# Reading a minibinder's interface with shikimate kinase

The target is shikimate kinase from a Gemmatimonadota bacterium, an enzyme of the pathway that supplies aromatic amino acids. The site spans several helices and loops, mixing nonpolar patches with many charged side chains.

Target sequence: MESADPGSVRRVLLVGFMGSGKTSVGRRLARLLGWAFHDFDARVESVAGGSVSEIFRRHGEARFRELEAEVGRRLLTAERAVLASGGGWPAREGRMESLPEGTLSVWLWVSPEEAVRRARAEGATRPLLASEDAVERARKLLEERLPHYRKASLVLDSESAPPEGLARTIHESMSVGTARHEILPS

Starting binder, 66 residues in three helices: SEEDIYNVLSYFLGTAVSDEELAQFIYEMLKSLYRRARRMGASRDLIELIESMIRAYEEHLRELRQ

Co-folded model of the target and the binder:
């Protein structure tokens, strides 16, 4: 019976390229809100009992896509949750347009150069990020898909503040959006 | 579809790989995606990205096998 308040945010969806800080910002935001934090890819891995790469290897692409879709559907119904999608998740047709009511979507933007720098600071070898040619070609294809990301309710430059500051900015925007009850004389 | 291929590539773009067995699997998967992209007539930009990713993995595999 209870309908959602138009300004009421019941979940936050973080989207963005790898290295944008979705996990770091998301965990901090969840802590500020007292909400759960869920990562789409981590949930797929938990359900399947293996890494994304292992799922592809043992079960194939089609099975991975089925799991991804099921996990997305279930997590996007969560209340009082901060969600982090996979980096390319928003680019599939319809996903950003059909988010459930009460979802605040946030695009955490990062430049390809900074994404590579951040990934290298983690110390693990990432062969595709070490290839300047592959990074540049991936950037071009991402640029073609940016309109999907721009459908997010909020866009933040992940390079403008540390994760704590970005989380506070998102938190504050939720209060402003919630407080936008316009009482008009009539 | 071409977006299905792009989505797969996006999952592996930032994957950390220090294990030769995983690197070999991703390399074979990229070659399979390349053949699929060519059969469907995917955009030149997508095909060229896959080619670049294949070259990066060829180099990575050579490094792992030293």
């Amino acid at each position: 019976m209870e309908s959602a308040d138009p300004g009421s945010v019941r979940r936050v969806l973080l989207v963005g390229f790898m290295g944008s800080g979705k996990t770091s910002v998301g965990r901090r935001l969840a802590r500020l809100l007292g909400w759960a934090f869920h990562d789409f890819d981590a949930r797929v891995e938990s359900v399947a009992g293996g890494s994304v790469s292992e799922i592809f290897r043992r079960h194939g692409e089609a099975r991975f896509r089925e799991l991804e879709a099921e996990v997305g559907r279930r997590l996007l119904t969560a209340e009082r949750a901060v969600l982090a999608s996979g980096g390319g998740w928003p680019a599939r047709e319809g996903r950003m347009e059909s988010l459930p009511e009460g979802t605040l979507s946030v695009w955490l933007w990062v430049s390809p150069e900074e994404a590579v720098r951040r990934a290298r600071a983690e110390g693990a070898t990432r062969p595709l990020l070490a290839s300047e040619d592959a990074v540049e070609r991936a950037r071009k294809l991402l640029e073609e898909r940016l309109p999907h990301y721009r459908k997010a309710s909020l866009v933040l430059d992940s390079e403008s503040a540390p994760p704590e500051g970005l989380a506070r900015t998102i938190h504050e925007s939720m209060s402003v959006g919630t407080a936008r009850h316009e009482i008009l004389p009539s | 579809s071409e977006e299905d291929i792009y989505n797969v590539l996006s999952y592996f773009l930032g994957t950390a790989v220090s294990d030769e067995e995983l690197a070999q699997f991703i390399y074979e998967m990229l070659k399979s995606l390349y053949r699929r992209a060519r059969r469907m007539g995917a955009s030149r930009d997508l095909i060229e990205l896959i080619e670049s990713m294949i070259r990066a993995y060829e180099e990575h595999l050579r490094e792992l096998r030293q």

None of these binders has been made or tested, so every structure and binding effect is a prediction. Each mutant is built on the best design so far, called the reference, and compared with it.

## 1. M53Q

Is predicted binding gained or reduced with M53Q?

Result: Sharply reduced. Met53, in the binder's third helix, rests against the target's Leu128. With glutamine, no reliable bound arrangement emerges. A polar amide is probably a poor partner for leucine.

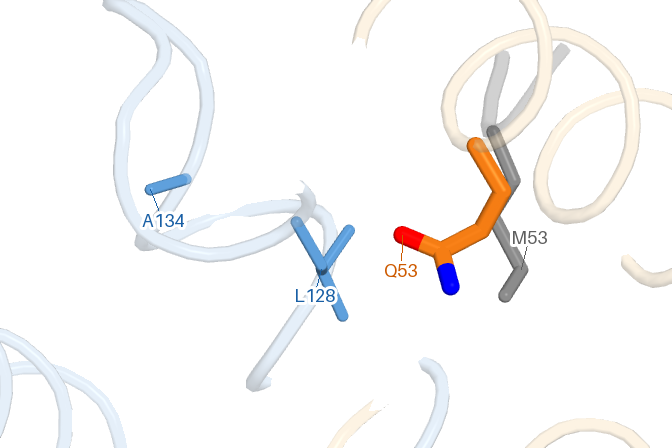
M53Q near the target's Leu128 and Ala134, with the old side chain gray, the new one orange and target residues blue. Each close-up shows one of several predicted models, with close polar atoms joined by dashes; the text counts only contacts that most of the models share.

## 2. E48L

Where should E48L rank in predicted binding?

Result: About level with the reference, which stays. Glu48, in the binder's third helix, lies against the target's Arg137 and forms a salt bridge with it. Leucine keeps only the packing, suggesting that this charge pair adds little.

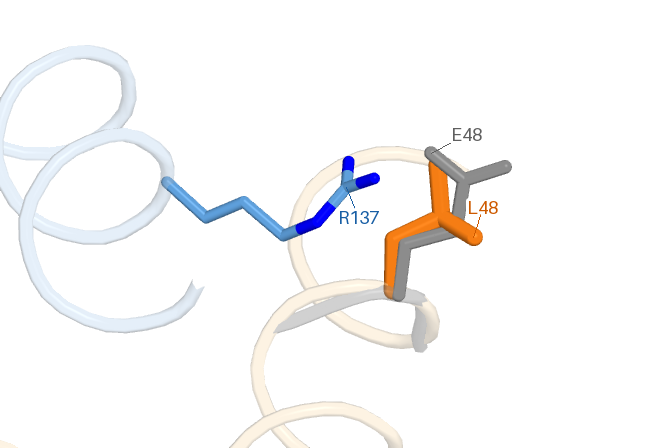
E48L beside the target's Arg137.

## 3. Y6K

Before ordering Y6K, should we expect better or worse binding?

Result: Worse. Tyr6, in the binder's first helix, packs against the target's Leu141 and Arg145. Lysine trades these contacts for a salt bridge to the target's Glu144, and the binder's Glu3 loses its bridge to Arg145. The ring's broad surface seems worth more than the new charge pair.

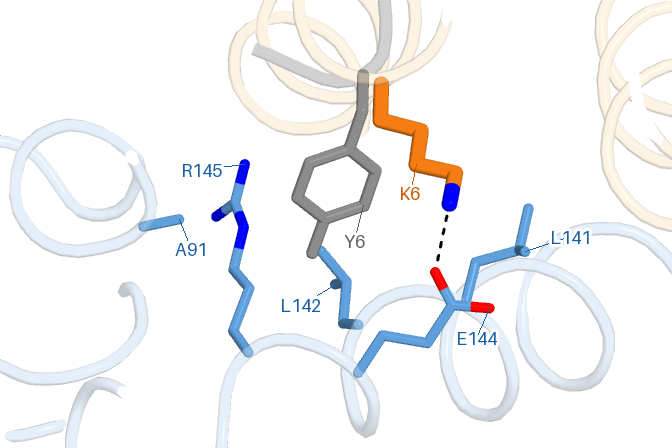
Y6K among the target's Leu141, Glu144 and Arg145.

## 4. N7M

Does N7M raise or lower predicted binding?

Result: It raises it, and N7M becomes the reference. Asn7, in the binder's first helix, only grazes the target's Gly88 and Arg92. Methionine reaches the target's Phe64 and Arg65, where its long nonpolar chain plausibly suits the ring and the arginine's hydrocarbon stem. The binder's Leu13 also picks up the target's Leu129.

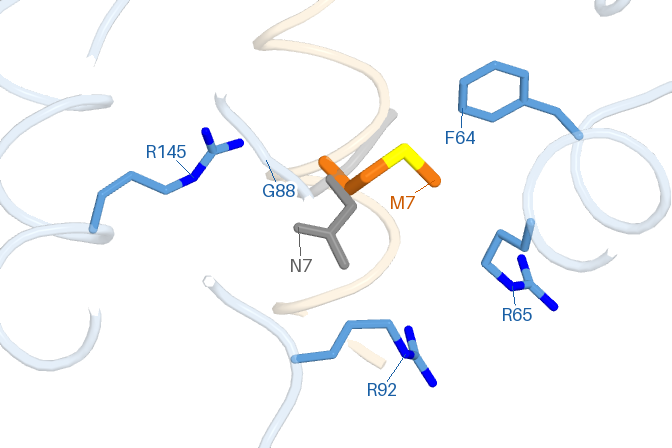
N7M with the target's Phe64, Arg65, Gly88 and Arg92.

## 5. L9I

How does L9I compare with the reference in modelled binding?

Result: Far below it. Leu9, in the binder's first helix, just brushes the target's Leu141, and isoleucine makes no consistent target contact. The binder's Leu13 also loses the target's Met18. These small changes hardly explain the drop, though isoleucine's branching near the backbone may disturb the helix.

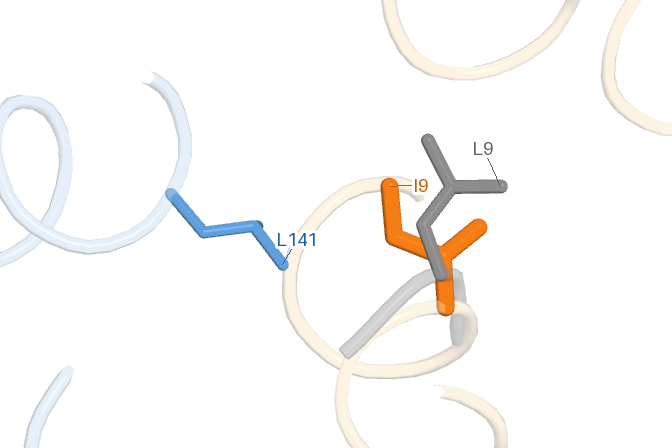
L9I near the target's Leu141.

## 6. L49F

Is L49F expected to bind better or worse?

Result: About the same, so the reference stands. Leu49, in the binder's third helix, sits against the target's Arg137, Lys140 and Leu141. Phenylalanine touches the same residues, so the ring apparently fits without adding anything useful.

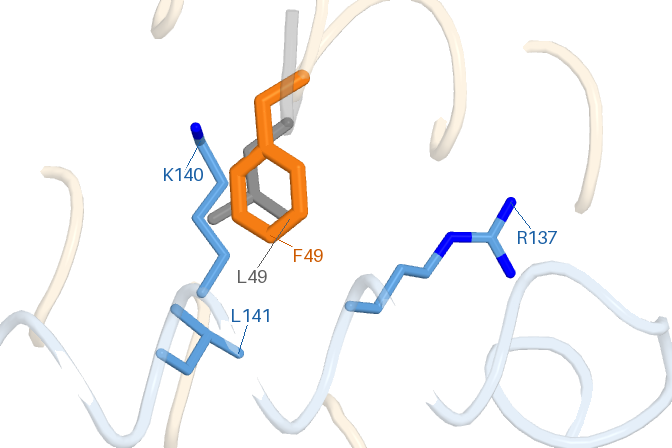
L49F against the target's Arg137, Lys140 and Leu141.

## 7. D45R

Is predicted binding gained or reduced with D45R?

Result: Gained, and D45R joins N7M in the reference. Asp45, in the binder's third helix, has by now little contact with the target's Lys140. Arginine lies along that lysine and forms a salt bridge with the target's Glu143. Longer reach and positive charge probably both help.

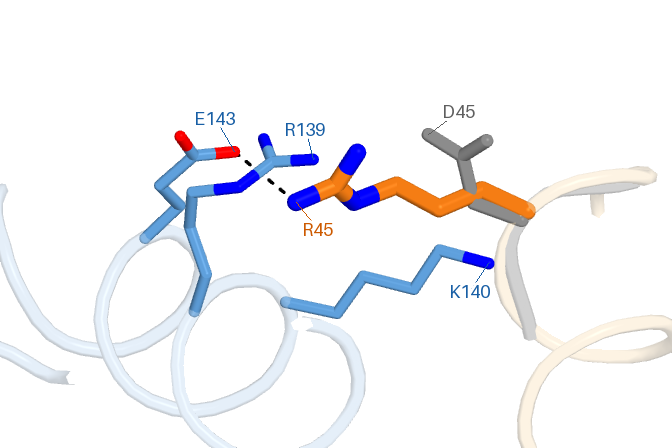
D45R near the target's Lys140 and Glu143.

## 8. Y11G

Where does Y11G rank in predicted binding?

Result: Far below the reference. Tyr11, in the binder's first helix, packs against the target's Val52, Phe64, Glu68, Gly87 and Gly88, and hydrogen-bonds to Glu68 and the Gly88 backbone. With glycine, the complex cannot be modelled with confidence. Removing the side chain likely strips out an anchor and may loosen the helix.

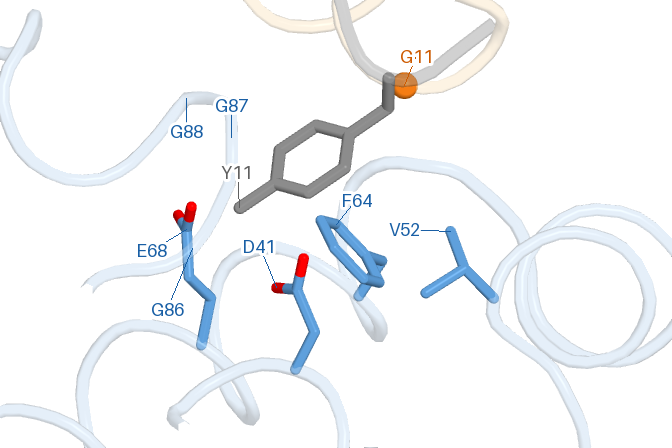
Y11G laid onto the earlier design's pose, with the target's Val52, Phe64, Glu68, Gly87 and Gly88.

## 9. G14Q

If we ordered G14Q, would we expect better or worse binding?

Result: Much worse. Gly14, in the binder's first helix, hydrogen-bonds through its backbone to the target's Arg126. Glutamine keeps that bond and adds contact with the target's Met18, but the binder's Ser10 and Tyr11 lose hydrogen bonds to the target's Arg145 and Glu68. A side chain here may nudge the helix out of place.

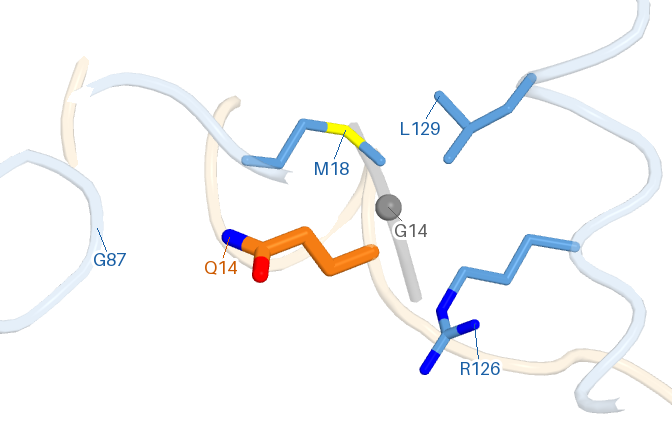
G14Q near the target's Met18, Arg126 and Leu129.

## 10. L49Q

Does L49Q strengthen or weaken predicted binding?

Result: Neither, and the reference keeps its leucine. Glutamine gives up the packing against the target's Arg137, Lys140 and Leu141 but hydrogen-bonds to the Arg137 backbone. Taken with L49F, this suggests that binder position 49 accepts both polar and nonpolar groups.

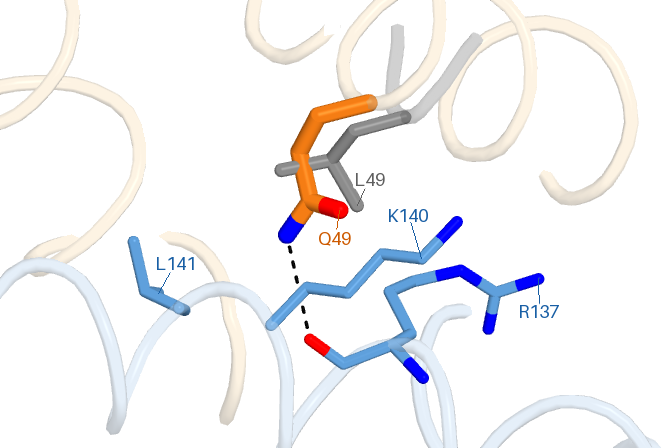
L49Q with the target's Arg137, Lys140 and Leu141.

## 11. L22Y

How should L22Y rank for modelled binding?

Result: Far below the reference. Leu22, in the binder's second helix, skims the target's Ser53 and Arg57. Tyrosine presses against Ser53, while the binder's Met7 loses the target's Gly88 and its Tyr11 loses packing with Glu68 and Gly87. The larger ring may wedge the first helix away from its seat.

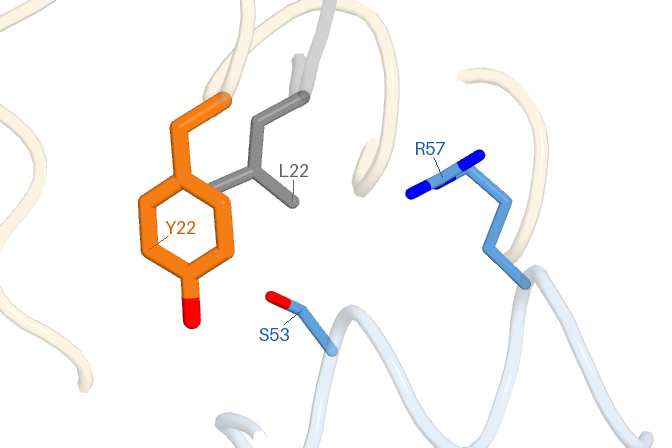
L22Y beside the target's Ser53 and Arg57.

## 12. M53L

Should we expect M53L to bind better or worse?

Result: Much worse. Leucine keeps methionine's contact with the target's Leu128 and adds Arg137, yet the binder's Met7 and Tyr11 lose packing on the target's Gly87–Gly88 loop. Since glutamine also fares badly, this spot seems to need methionine's combination of nonpolar character and a flexible, unbranched shape.

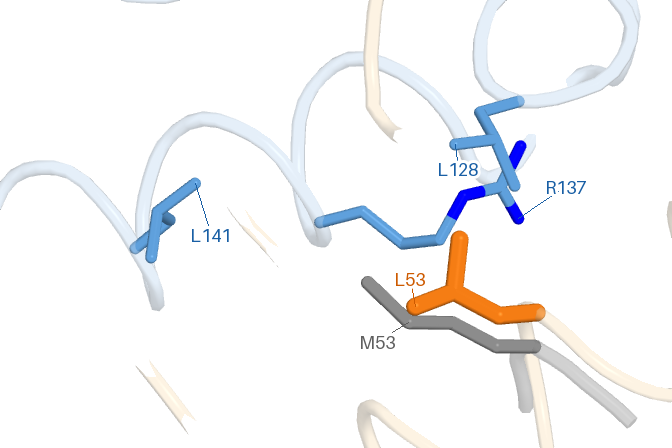
M53L among the target's Leu128, Arg137 and Leu141.

## 13. S10E

Is predicted binding gained or reduced with S10E?

Result: Gained, so S10E enters the reference. Ser10, in the binder's first helix, hydrogen-bonds to the target's Arg145. Glutamate makes this a salt bridge and also packs against the target's Phe17 and Gly87, a likely source of the gain. The binder's Glu3 regains its bridge to Arg145, and its Tyr11 trades the target's Glu68 for Asp41 and Phe56.

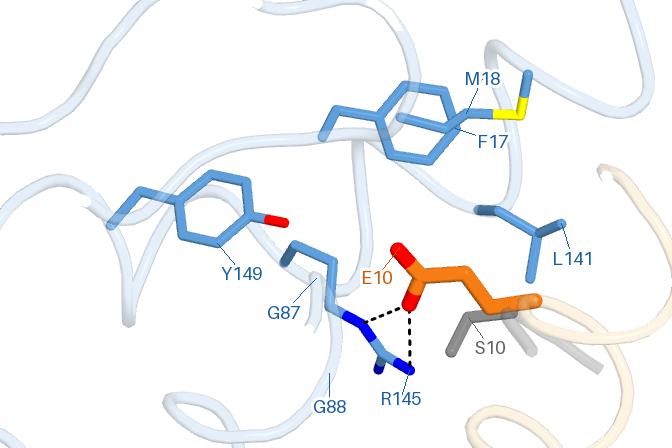
S10E with the target's Phe17, Gly87 and Arg145.

## 14. L49W

Where does L49W rank in predicted binding?

Result: Far below the reference. Tryptophan keeps leucine's contacts with the target's Arg137, Lys140 and Leu141 and adds a hydrogen bond to the Arg137 backbone. However, the binder's Tyr6, Glu10 and Tyr11 lose the target's Leu141, Phe17 and Phe56, respectively. The double ring may exceed the room that accommodated phenylalanine and glutamine.

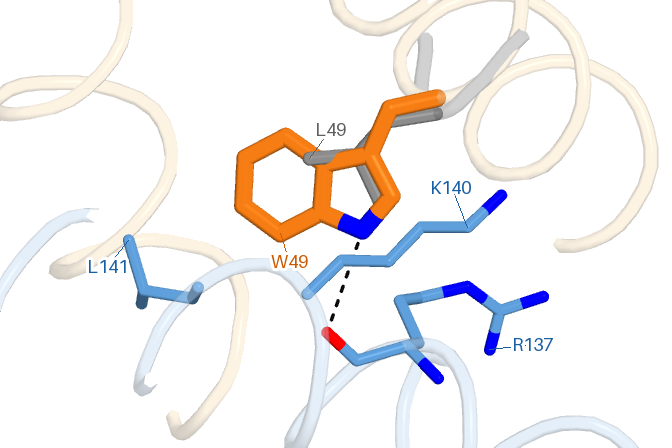
L49W against the target's Arg137, Lys140 and Leu141.

## 15. E10L

Would an order of E10L be expected to bind better or worse?

Result: Much worse. Leucine still touches the target's Phe17 but loses Gly87 and the salt bridge to Arg145, and the binder's Met7 leaves the target's Phe64 and Arg65. Serine and glutamate can both bond to Arg145, whereas leucine cannot, which suggests that the arginine needs a polar partner here.

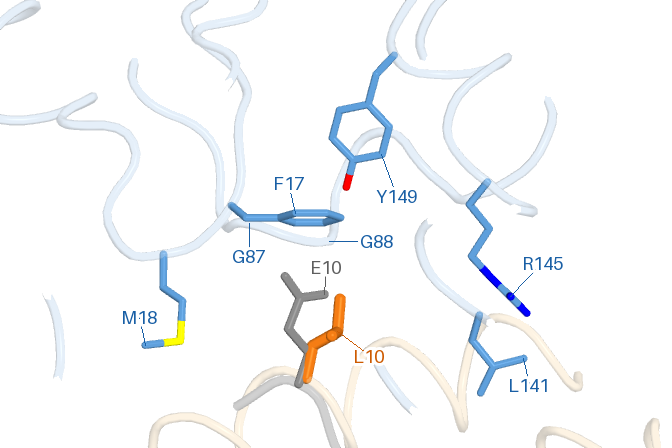
E10L near the target's Phe17, Gly87 and Arg145.

## What this target wants

The best design is N7M/S10E/D45R. Its predicted binding is far better than the starting binder's, and its interface is modelled with confidence.

Final sequence: SEEDIYMVLEYFLGTAVSDEELAQFIYEMLKSLYRRARRMGASRRLIELIESMIRAYEEHLRELRQ

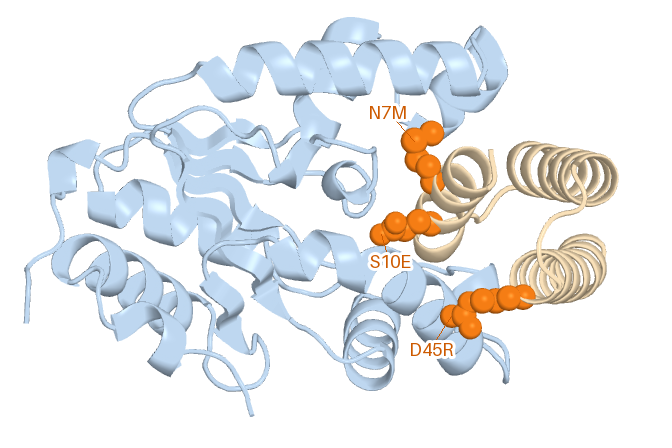
The final complex, with the target pale blue, the binder pale orange and the side chains that differ from the start as orange spheres.

The binder's first helix carries much of the interface. There the predictions favor an aromatic Tyr6 against the target's Leu141, a long nonpolar Met7 against Phe64, an acidic Glu10 facing Arg145, and Tyr11 among Asp41, Val52, Phe56 and Phe64. They also favor keeping the binder's Gly14, whose backbone bonds to the target's Arg126. The binder's Leu13 fills a nonpolar patch around the target's Leu128 and Leu129, though it was never varied.

In the third helix, the predictions favor a flexible, nonpolar Met53 against the target's Leu128 and a long, positive Arg45 reaching Glu143 and Glu144. Binder positions 48 and 49 are more forgiving.

They argue against extra bulk at binder positions 14 and 22, tryptophan at 49, lysine at 6, leucine at 10, and removing the side chain at 11. Even conservative swaps such as L9I and M53L can be costly, and a new local contact is worth little if predicted contacts elsewhere come apart.